Researcher: The target is a ParE-like toxin from Sphingobacterium. Its largely helical site mixes greasy side chains with acidic and basic ones, so a binder must cover nonpolar surface without leaving charges poorly partnered.

The target sequence is MAYTLKLLKRAEDELHHSCEWYDSQKRGLARQFLKELDLQFKFIVKNPELYQIQGQGNLRFSPLKKFPFVVIYWFDEGMKIIYVVSIFHTSREPII

The starting nanobody, numbered sequentially along its chain, is EVQLVESGGGLVQAGGSLRLSCVASGIIFTFLKSAWYRQPPGNERDWVATIRRGKANYADSVKGRFTVSRDNAKNTLYLQMNSLEPEDTATYYCWDKLRDIWGQGTLVTVSS

Computed backbone of the complex, before any changes:
């Protein structure tokens, strides 16, 4: 399976904001966040159907272990594309 | 693992133009806070340009001649170099600050 993962605009903006915030808090923290996020993306690409569907639009929720974030995505099996809608901070109210 | 690969370098006459590319490979990637640096032969690596969320800053020596841009769909960072001068001769590197990774570099030679 050769899925391509794409960040939609909201997810990209959220990623930038979170990385800037972590970078401002402690040296190396943004890098640790990105490392875990990159690993989570790799896992999602290999197993897009593994996480249960929640909410509207066939959205799936893949939580990070060490950071309070959830990767919210859906995928198109026909086109082999995973769409990341949000990289959501779990202490905030869901937008979707 | 994310890797950065520069391309587009080569030999060009003074006054000419080149466009360098930096492609992120492996895992899906976005350029969050990125820069171009250059290392002239026998010299230290010098800052050229920084881009952060679509806003760019340039070293005085390249301002007005170089433009950095980003294509999200291709996970590619670009450096458009115009009005090239022999002093621009260097190996050009892209850098992603947040991941602290560098590409391997692409050589630009500007001849008189």
């Amino acid at each position: 399976m050769a899925y391509t993962l794409k960040l939609l605009k909201r997810a990209e903006d959220e990623l930038h904001h979170s990385c800037e915030w972590y970078d401002s808090q402690k040296r190396g923290l943004a890098r640790q966040f990105l490392k875990e996020l990159d690993l989570q993306f790799k896992f999602i690409v290999k197993n897009p159907e593994l996480y249960q569907i929640q909410g509207q639009g066939n959205l799936r929720f893949s939580p990070l272990k060490k950071f309070p974030f959830v990767v919210i995505y859906w995928f198109d099996e026909g086109m082999k594309i995973i769409y990341v809608v949000s990289i959501f901070h779990t202490s905030r109210e869901p937008i979707i | 693992e994310v890797q950065l690969v520069e391309s587009g370098g080569g030999l060009v006459q003074a006054g000419g133009s080149l466009r360098l590319s930096c492609v992120a490979s492996g895992i899906i990637f976005t350029f969050l806070k990125s820069a171009w640096y250059r290392q002239p032969p026998g010299n230290e690596r010098d800052w050229v340009a920084t881009i952060r969320r679509g806003k760019a800053n340039y070293a005085d020596s390249v301002k007005g001649r170089f433009t950095v841009s980003r294509d999200n769909a291709k996970n590619t960072l670009y450096l458009q170099m115009n009005s090239l001068e022999p002093e621009d001769t260097a190996t050009y590197y892209c850098w992603d600050k947040l991941r602290d990774i560098w590409g391997q570099g692409t050589l630009v030679t500007v001849s008189s």

Modeller: The structures are computed, and every binding outcome comes from assessing those predicted interfaces, not from measurement.

Researcher: The first trial is R to K at position 99, in the binder's CDR3. The arginine rests against target L34 and forms a salt bridge with D38. How does binding shift, if at all?

Modeller: It is predicted to shift downward, and no reliable pose emerges. Keeping the charge is not enough; arginine's broader, flatter end may matter.

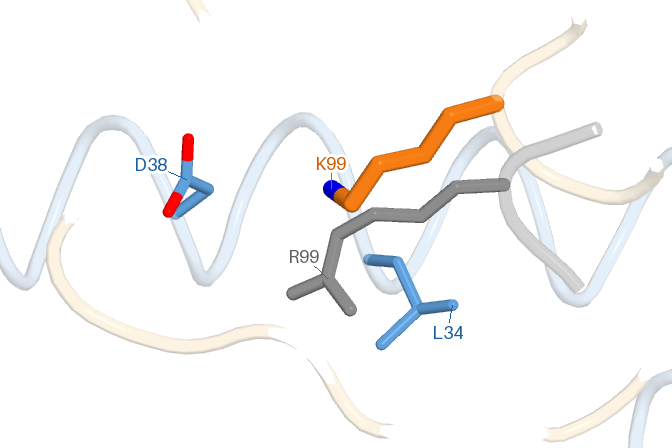
R to K at position 99 near target L34 and D38, with the old side chain gray, the new one orange and target residues blue. In every panel, a dashed line is a polar contact in that particular model; a bond that most other predictions lack is treated as absent in the text.

Researcher: Is it a worse binder with R to K at position 52, in CDR2, where arginine pairs with target E20?

Modeller: No, predicted binding is about the same. The lysine finds no lasting partner, so that salt bridge seems dispensable.

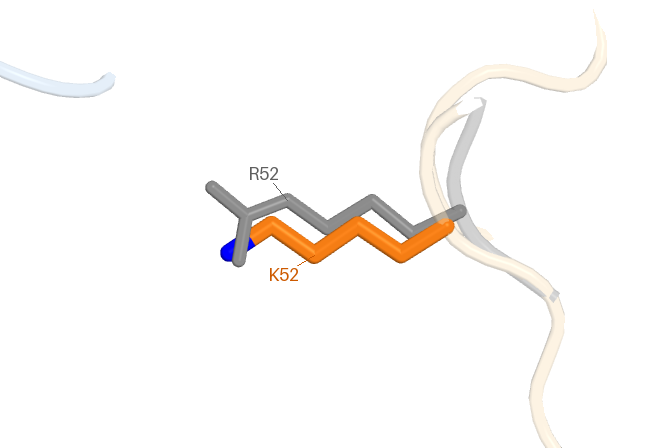
R to K at position 52, with the old binder laid onto the new pose and no target residue close enough to draw.

Researcher: In CDR1, T30 only grazes target L7, E12, L15 and H16. Does T to H at position 30 change the hold?

Modeller: Not really, in the prediction. Histidine meets L7 and hydrogen-bonds to E12, and binder K33 pairs with target E20, but these additions bring no evident benefit.

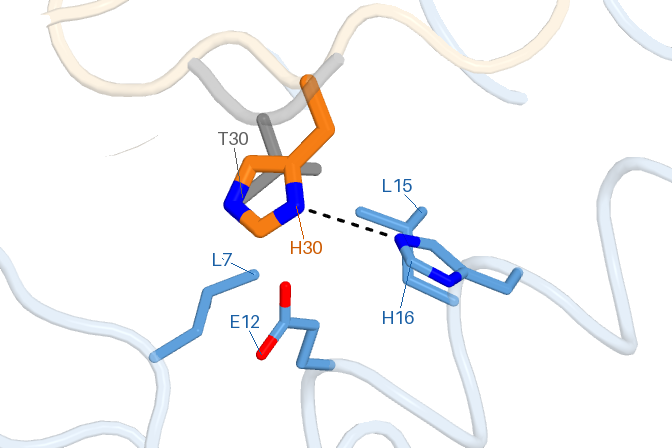
T to H at position 30, with target L7, E12, L15 and H16.

Researcher: Take I to R at position 28, R to K at 53 and D to L at 100 together. The old residues respectively touch target L5 and F41, touch H16 and E20, and pair with R31. Would the binder lose grip?

Modeller: Yes, its predicted grip loosens greatly, with no dependable pose. Putting charge on a greasy patch or removing a salt bridge could hurt, but the mutations cannot be separated.

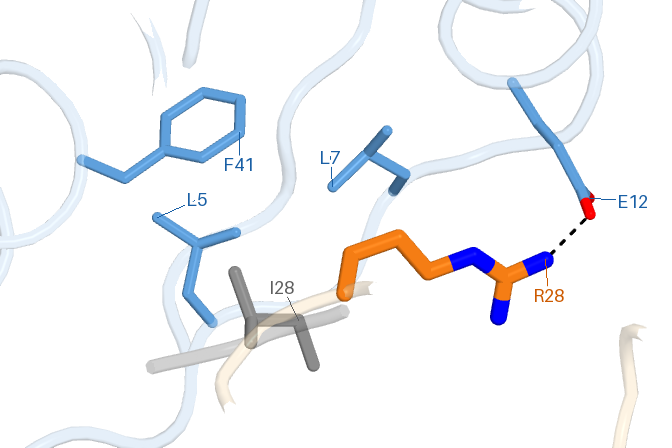
I to R at position 28, with target L5, L7, E12 and F41.

Researcher: How does binding shift with R to Y at position 53 alone, where arginine lies against target H16 and E20?

Modeller: Sharply upward in the prediction, making this the working design. Tyrosine keeps those neighbours, adds C19 and D23, and hydrogen-bonds to D23 and the C19 backbone. The pose moves, bringing binder F29 against target L7, E12 and L15. That reseating may matter as much as the tyrosine's own contacts.

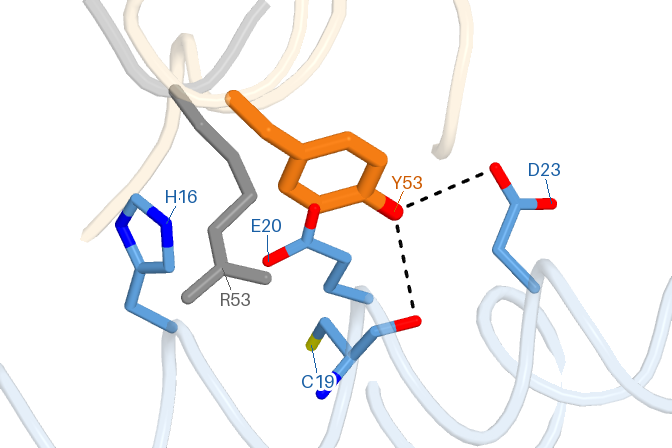
R to Y at position 53, with target H16, C19, E20 and D23 and the old binder laid onto the new pose.

Researcher: Is it a worse binder after F to Y at position 29, the CDR1 ring now touching target L7, E12 and L15?

Modeller: No, computed binding is similar, so F29 stays. Tyrosine retains only L7, suggesting its hydroxyl adds little in this setting.

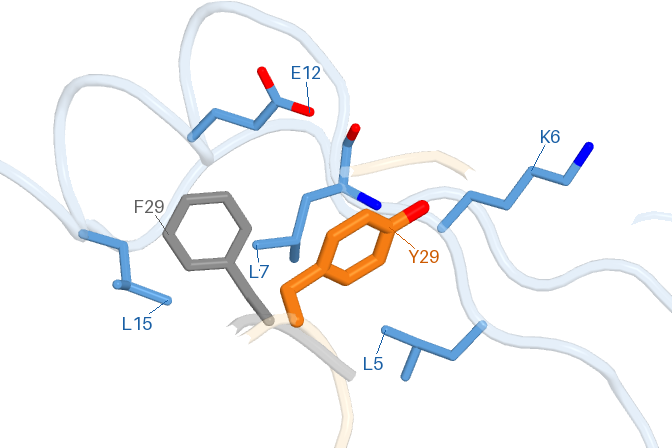
F to Y at position 29, with target L5, K6, L7, E12 and L15.

Researcher: Binder L32 sits against target H16 and C19. Does L to I at position 32 alter the hold?

Modeller: Yes, it is expected to lose hold. Isoleucine adds target L15, but binder K97 and L98 lose backbone hydrogen bonds to target R31. Branching nearer the backbone may disturb how the neighbouring loop settles.

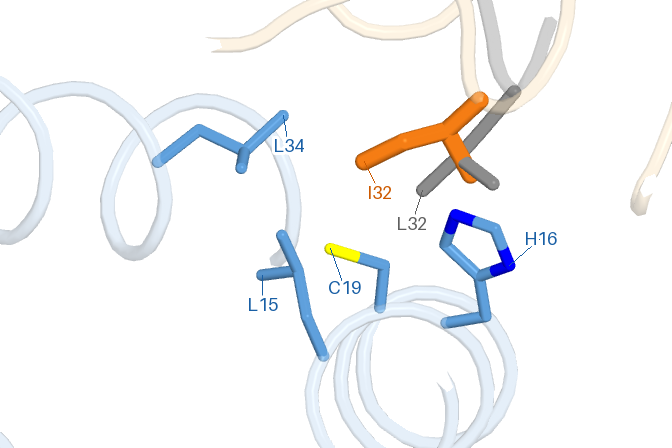
L to I at position 32, with target L15, H16, C19 and L34.

Researcher: Now combine F to Y at position 29, L to I at 32 and L to Y at 98. The first two start from the same contacts as before, while L98 touches target L34 and bonds through its backbone to R31. Would the grip loosen?

Modeller: No, the modelled grip tightens, and all three enter the working design. Y98 spreads across target C19, D23, A30 and L34, I32 reaches L15 and L34, and Y29 hydrogen-bonds to E12. Binder G26 and I28 also engage target K42. Since neither of the first two helps alone, Y98 plausibly contributes, though it is not isolated.

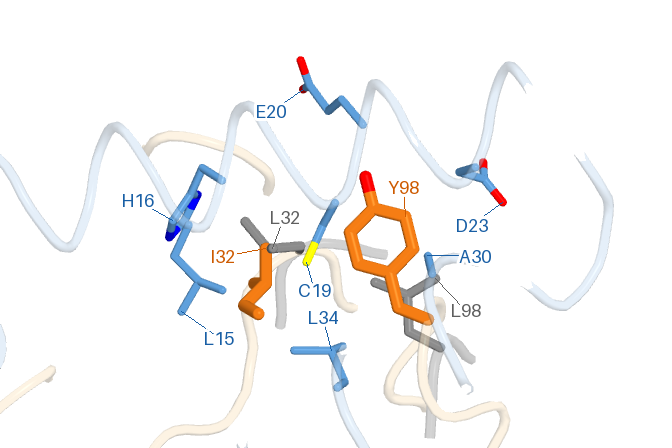
L to Y at position 98 and L to I at 32, with target L15, H16, C19, E20, D23, A30 and L34.

Researcher: What shift follows G to Q at position 26, Y to E at 29 and Y to R at 53? The glycine backbone bonds to target K42, Y29 covers L7, E12 and L15, and Y53 now touches D13 and H16.

Modeller: A downward one is predicted. Q26 merely brushes target D38, E29 sits near the like-charged E12, and R53 pairs with E20. Binder I28 loses target L5, K42 and V45. Repulsion is a plausible contributor among these changes.

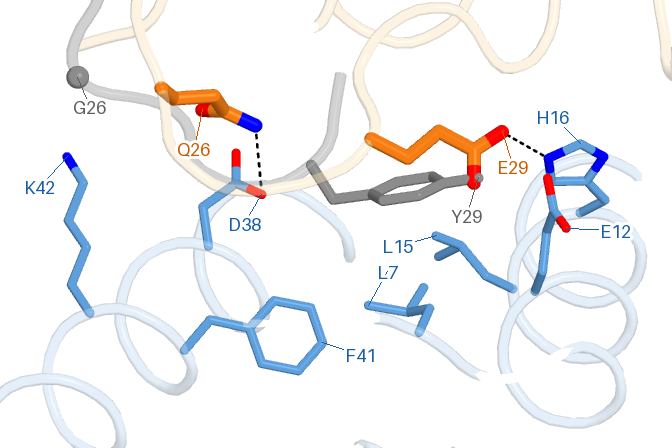
Y to E at position 29 and G to Q at 26, with target L7, E12, L15, H16, D38, F41 and K42.

Researcher: Is it a worse binder with only Y to R at position 53, replacing the ring beside target D13 and H16?

Modeller: No, predicted binding is about equal, and Y53 stays. Arginine keeps H16 and forms a salt bridge with E20. With the other loops altered, the tyrosine apparently matters less.

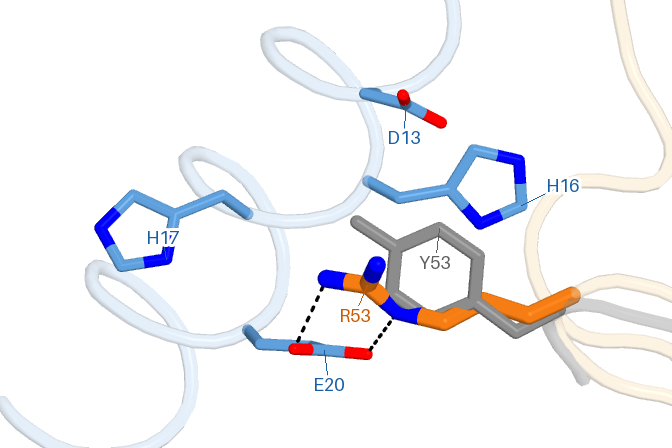
Y to R at position 53, with target D13, H16, H17 and E20.

Researcher: Consider I to V at position 27, I to K at 32 and R to A at 99. I27 skims target D38, I32 nestles among L15, H16, C19 and L34, and R99 meets L34 and D38. Does the hold change?

Modeller: Yes, the computed hold is far weaker, without a trustworthy pose. Burying lysine and trimming position 99 are both plausible costs, though neither is isolated.

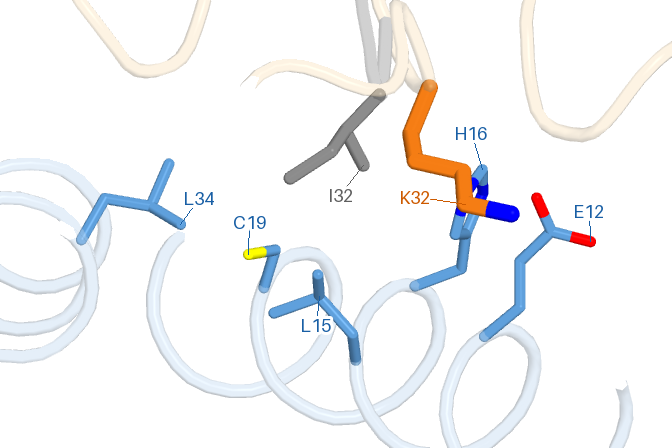
I to K at position 32, with target E12, L15, H16, C19 and L34 and the variant laid onto the earlier design's pose.

Researcher: Would Y to K at position 29 cost grip? The tyrosine covers target L7, E12 and L15 and hydrogen-bonds to E12.

Modeller: Yes, the predicted grip loosens. Despite the nearby acid, lysine makes no consistent contact, and binder I28 slips off target L5 and K42. The ring probably helps seat CDR1.

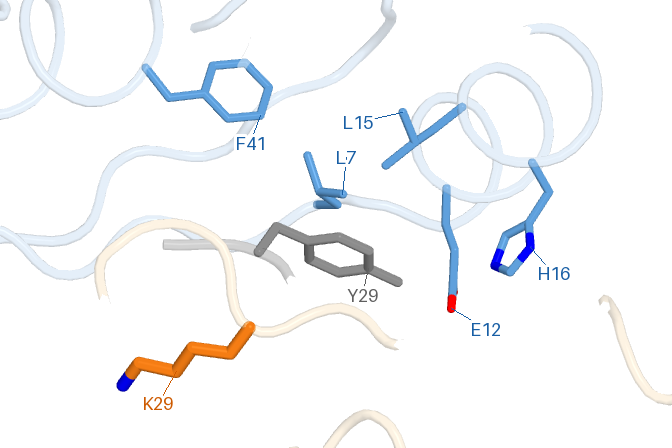
Y to K at position 29, with target L7, E12, L15, H16 and F41.

Researcher: And how does binding shift with Y to R at position 29, replacing those same contacts?

Modeller: Downward, as modelled. Arginine also lacks a stable partner, and the pose moves. Positive charge seems a poor substitute for covering the target's leucines.

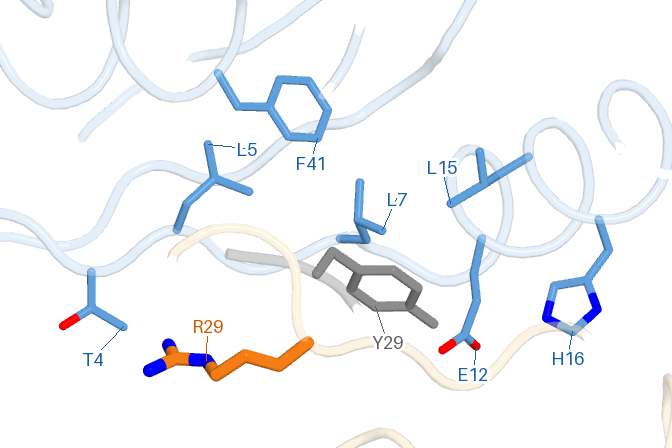
Y to R at position 29, with target T4, L5, L7, E12, L15, H16 and F41.

Researcher: Is it a worse binder when Y to E at position 29 alone replaces that ring?

Modeller: Yes, it is predicted to bind worse. Glutamate lies near target E12, and binder I28 slips again. Repulsion may contribute, but since both charges fare poorly, losing the ring is the likelier common cause.

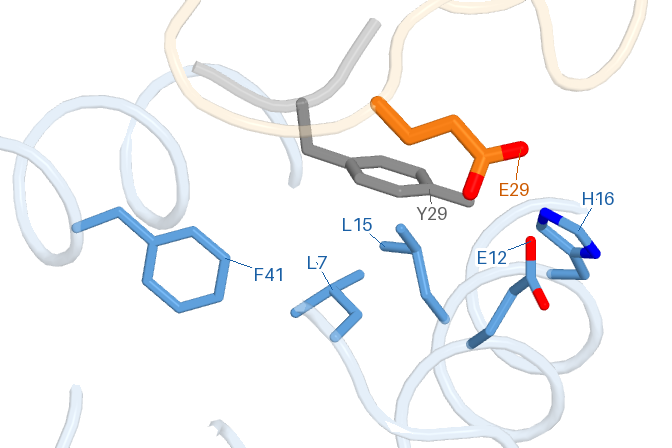
Y to E at position 29, with target L7, E12, L15, H16 and F41.

Researcher: Does R to W at position 99 change the hold, given arginine's contact with target L34 and salt bridge with D38?

Modeller: Yes, it is expected to hold on better, and becomes the working design. Tryptophan lies against target K35 and D38, while binder I28 gains a backbone hydrogen bond to D38 and Y29 bonds to target H16. Considering the earlier lysine too, a broad, flat side chain seems more useful here than charge.

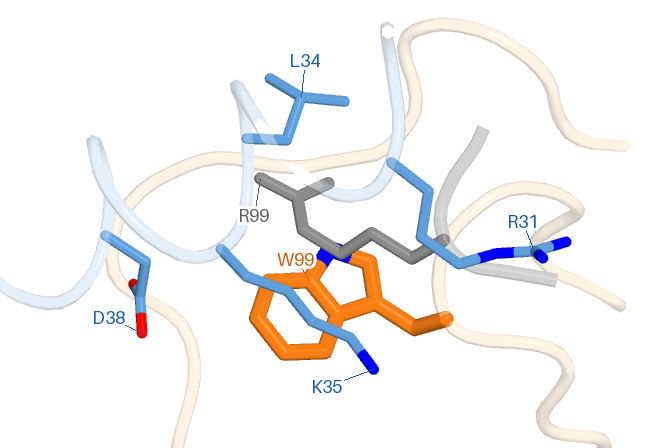
R to W at position 99, with target R31, L34, K35 and D38.

Researcher: Take G to A at position 26, I to T at 27 and I to L at 28. G26 bonds to target K42, I27 grazes D38, and I28 bonds to D38 and touches L5, F41 and K42. Would the grip loosen?

Modeller: Yes, greatly, in the prediction. A26 loses the K42 bond, T27 takes up D38, F41 and K42, and L28 touches L5, L7 and F41. The pose moves, and binder Y29 loses target L7 and E12. Together the mutations seem to unseat CDR1.

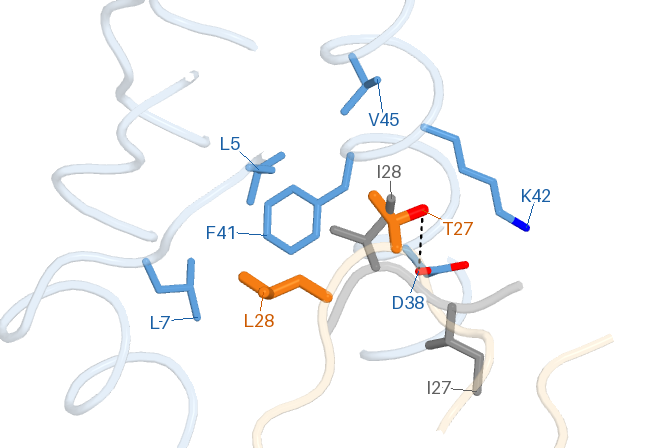
I to L at position 28 and I to T at 27, with target L5, L7, D38, F41, K42 and V45.

Researcher: How does binding shift with Y to L at position 53? The tyrosine currently touches target H16, C19 and E20 and hydrogen-bonds to D23.

Modeller: No shift is predicted, so Y53 stays. Leucine meets H16, H17 and E20, while salt bridges rearrange nearby, perhaps compensating for the lost hydrogen bond.

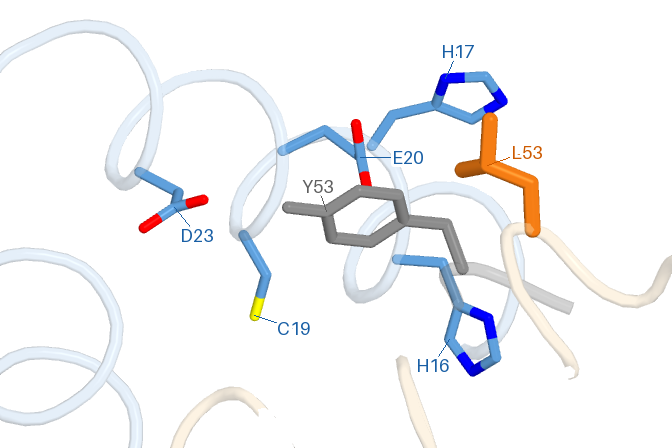
Y to L at position 53, with target H16, H17, C19, E20 and D23.

Researcher: Which design is best overall?

Modeller: The one carrying Y29, I32, Y53, Y98 and W99. It has a confidently modelled interface and is predicted to bind far better than the start.

Its sequence is EVQLVESGGGLVQAGGSLRLSCVASGIIYTFIKSAWYRQPPGNERDWVATIRYGKANYADSVKGRFTVSRDNAKNTLYLQMNSLEPEDTATYYCWDKYWDIWGQGTLVTVSS

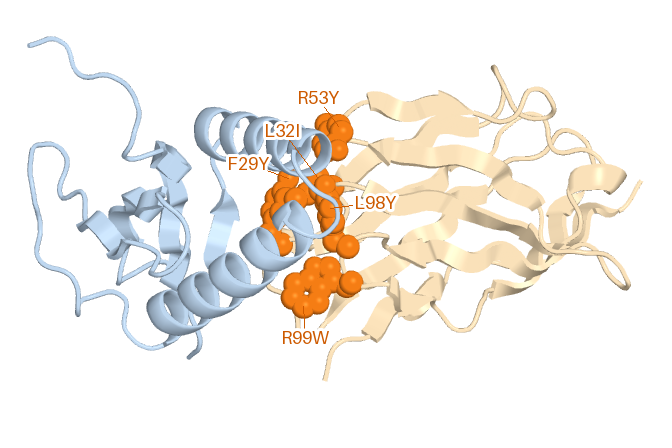
The final complex, with the target pale blue, the binder pale orange and side chains that differ from the start as orange spheres.

Researcher: What does this target want from a binder?

Modeller: The predictions favor broad nonpolar contact edged with hydrogen bonds. That means an aromatic ring at binder position 29 over target L7, E12 and L15, and an aliphatic residue at 32 against H16 and C19, with isoleucine favored only alongside Y29 and Y98. In CDR3 they favor Y98 spanning target C19, D23 and L34, and W99 against K35 and D38. Tyrosine at 53 helps early, but arginine and leucine are tolerated in later designs.

They also favor keeping binder G26 by target K42 and I28 on L5 and F41, though that evidence comes from combined mutations. They disfavor either charge at 29, lysine at 99 and probably buried charge at 32. A potential salt bridge is, by these predictions, a poor reason to give up a well-seated ring.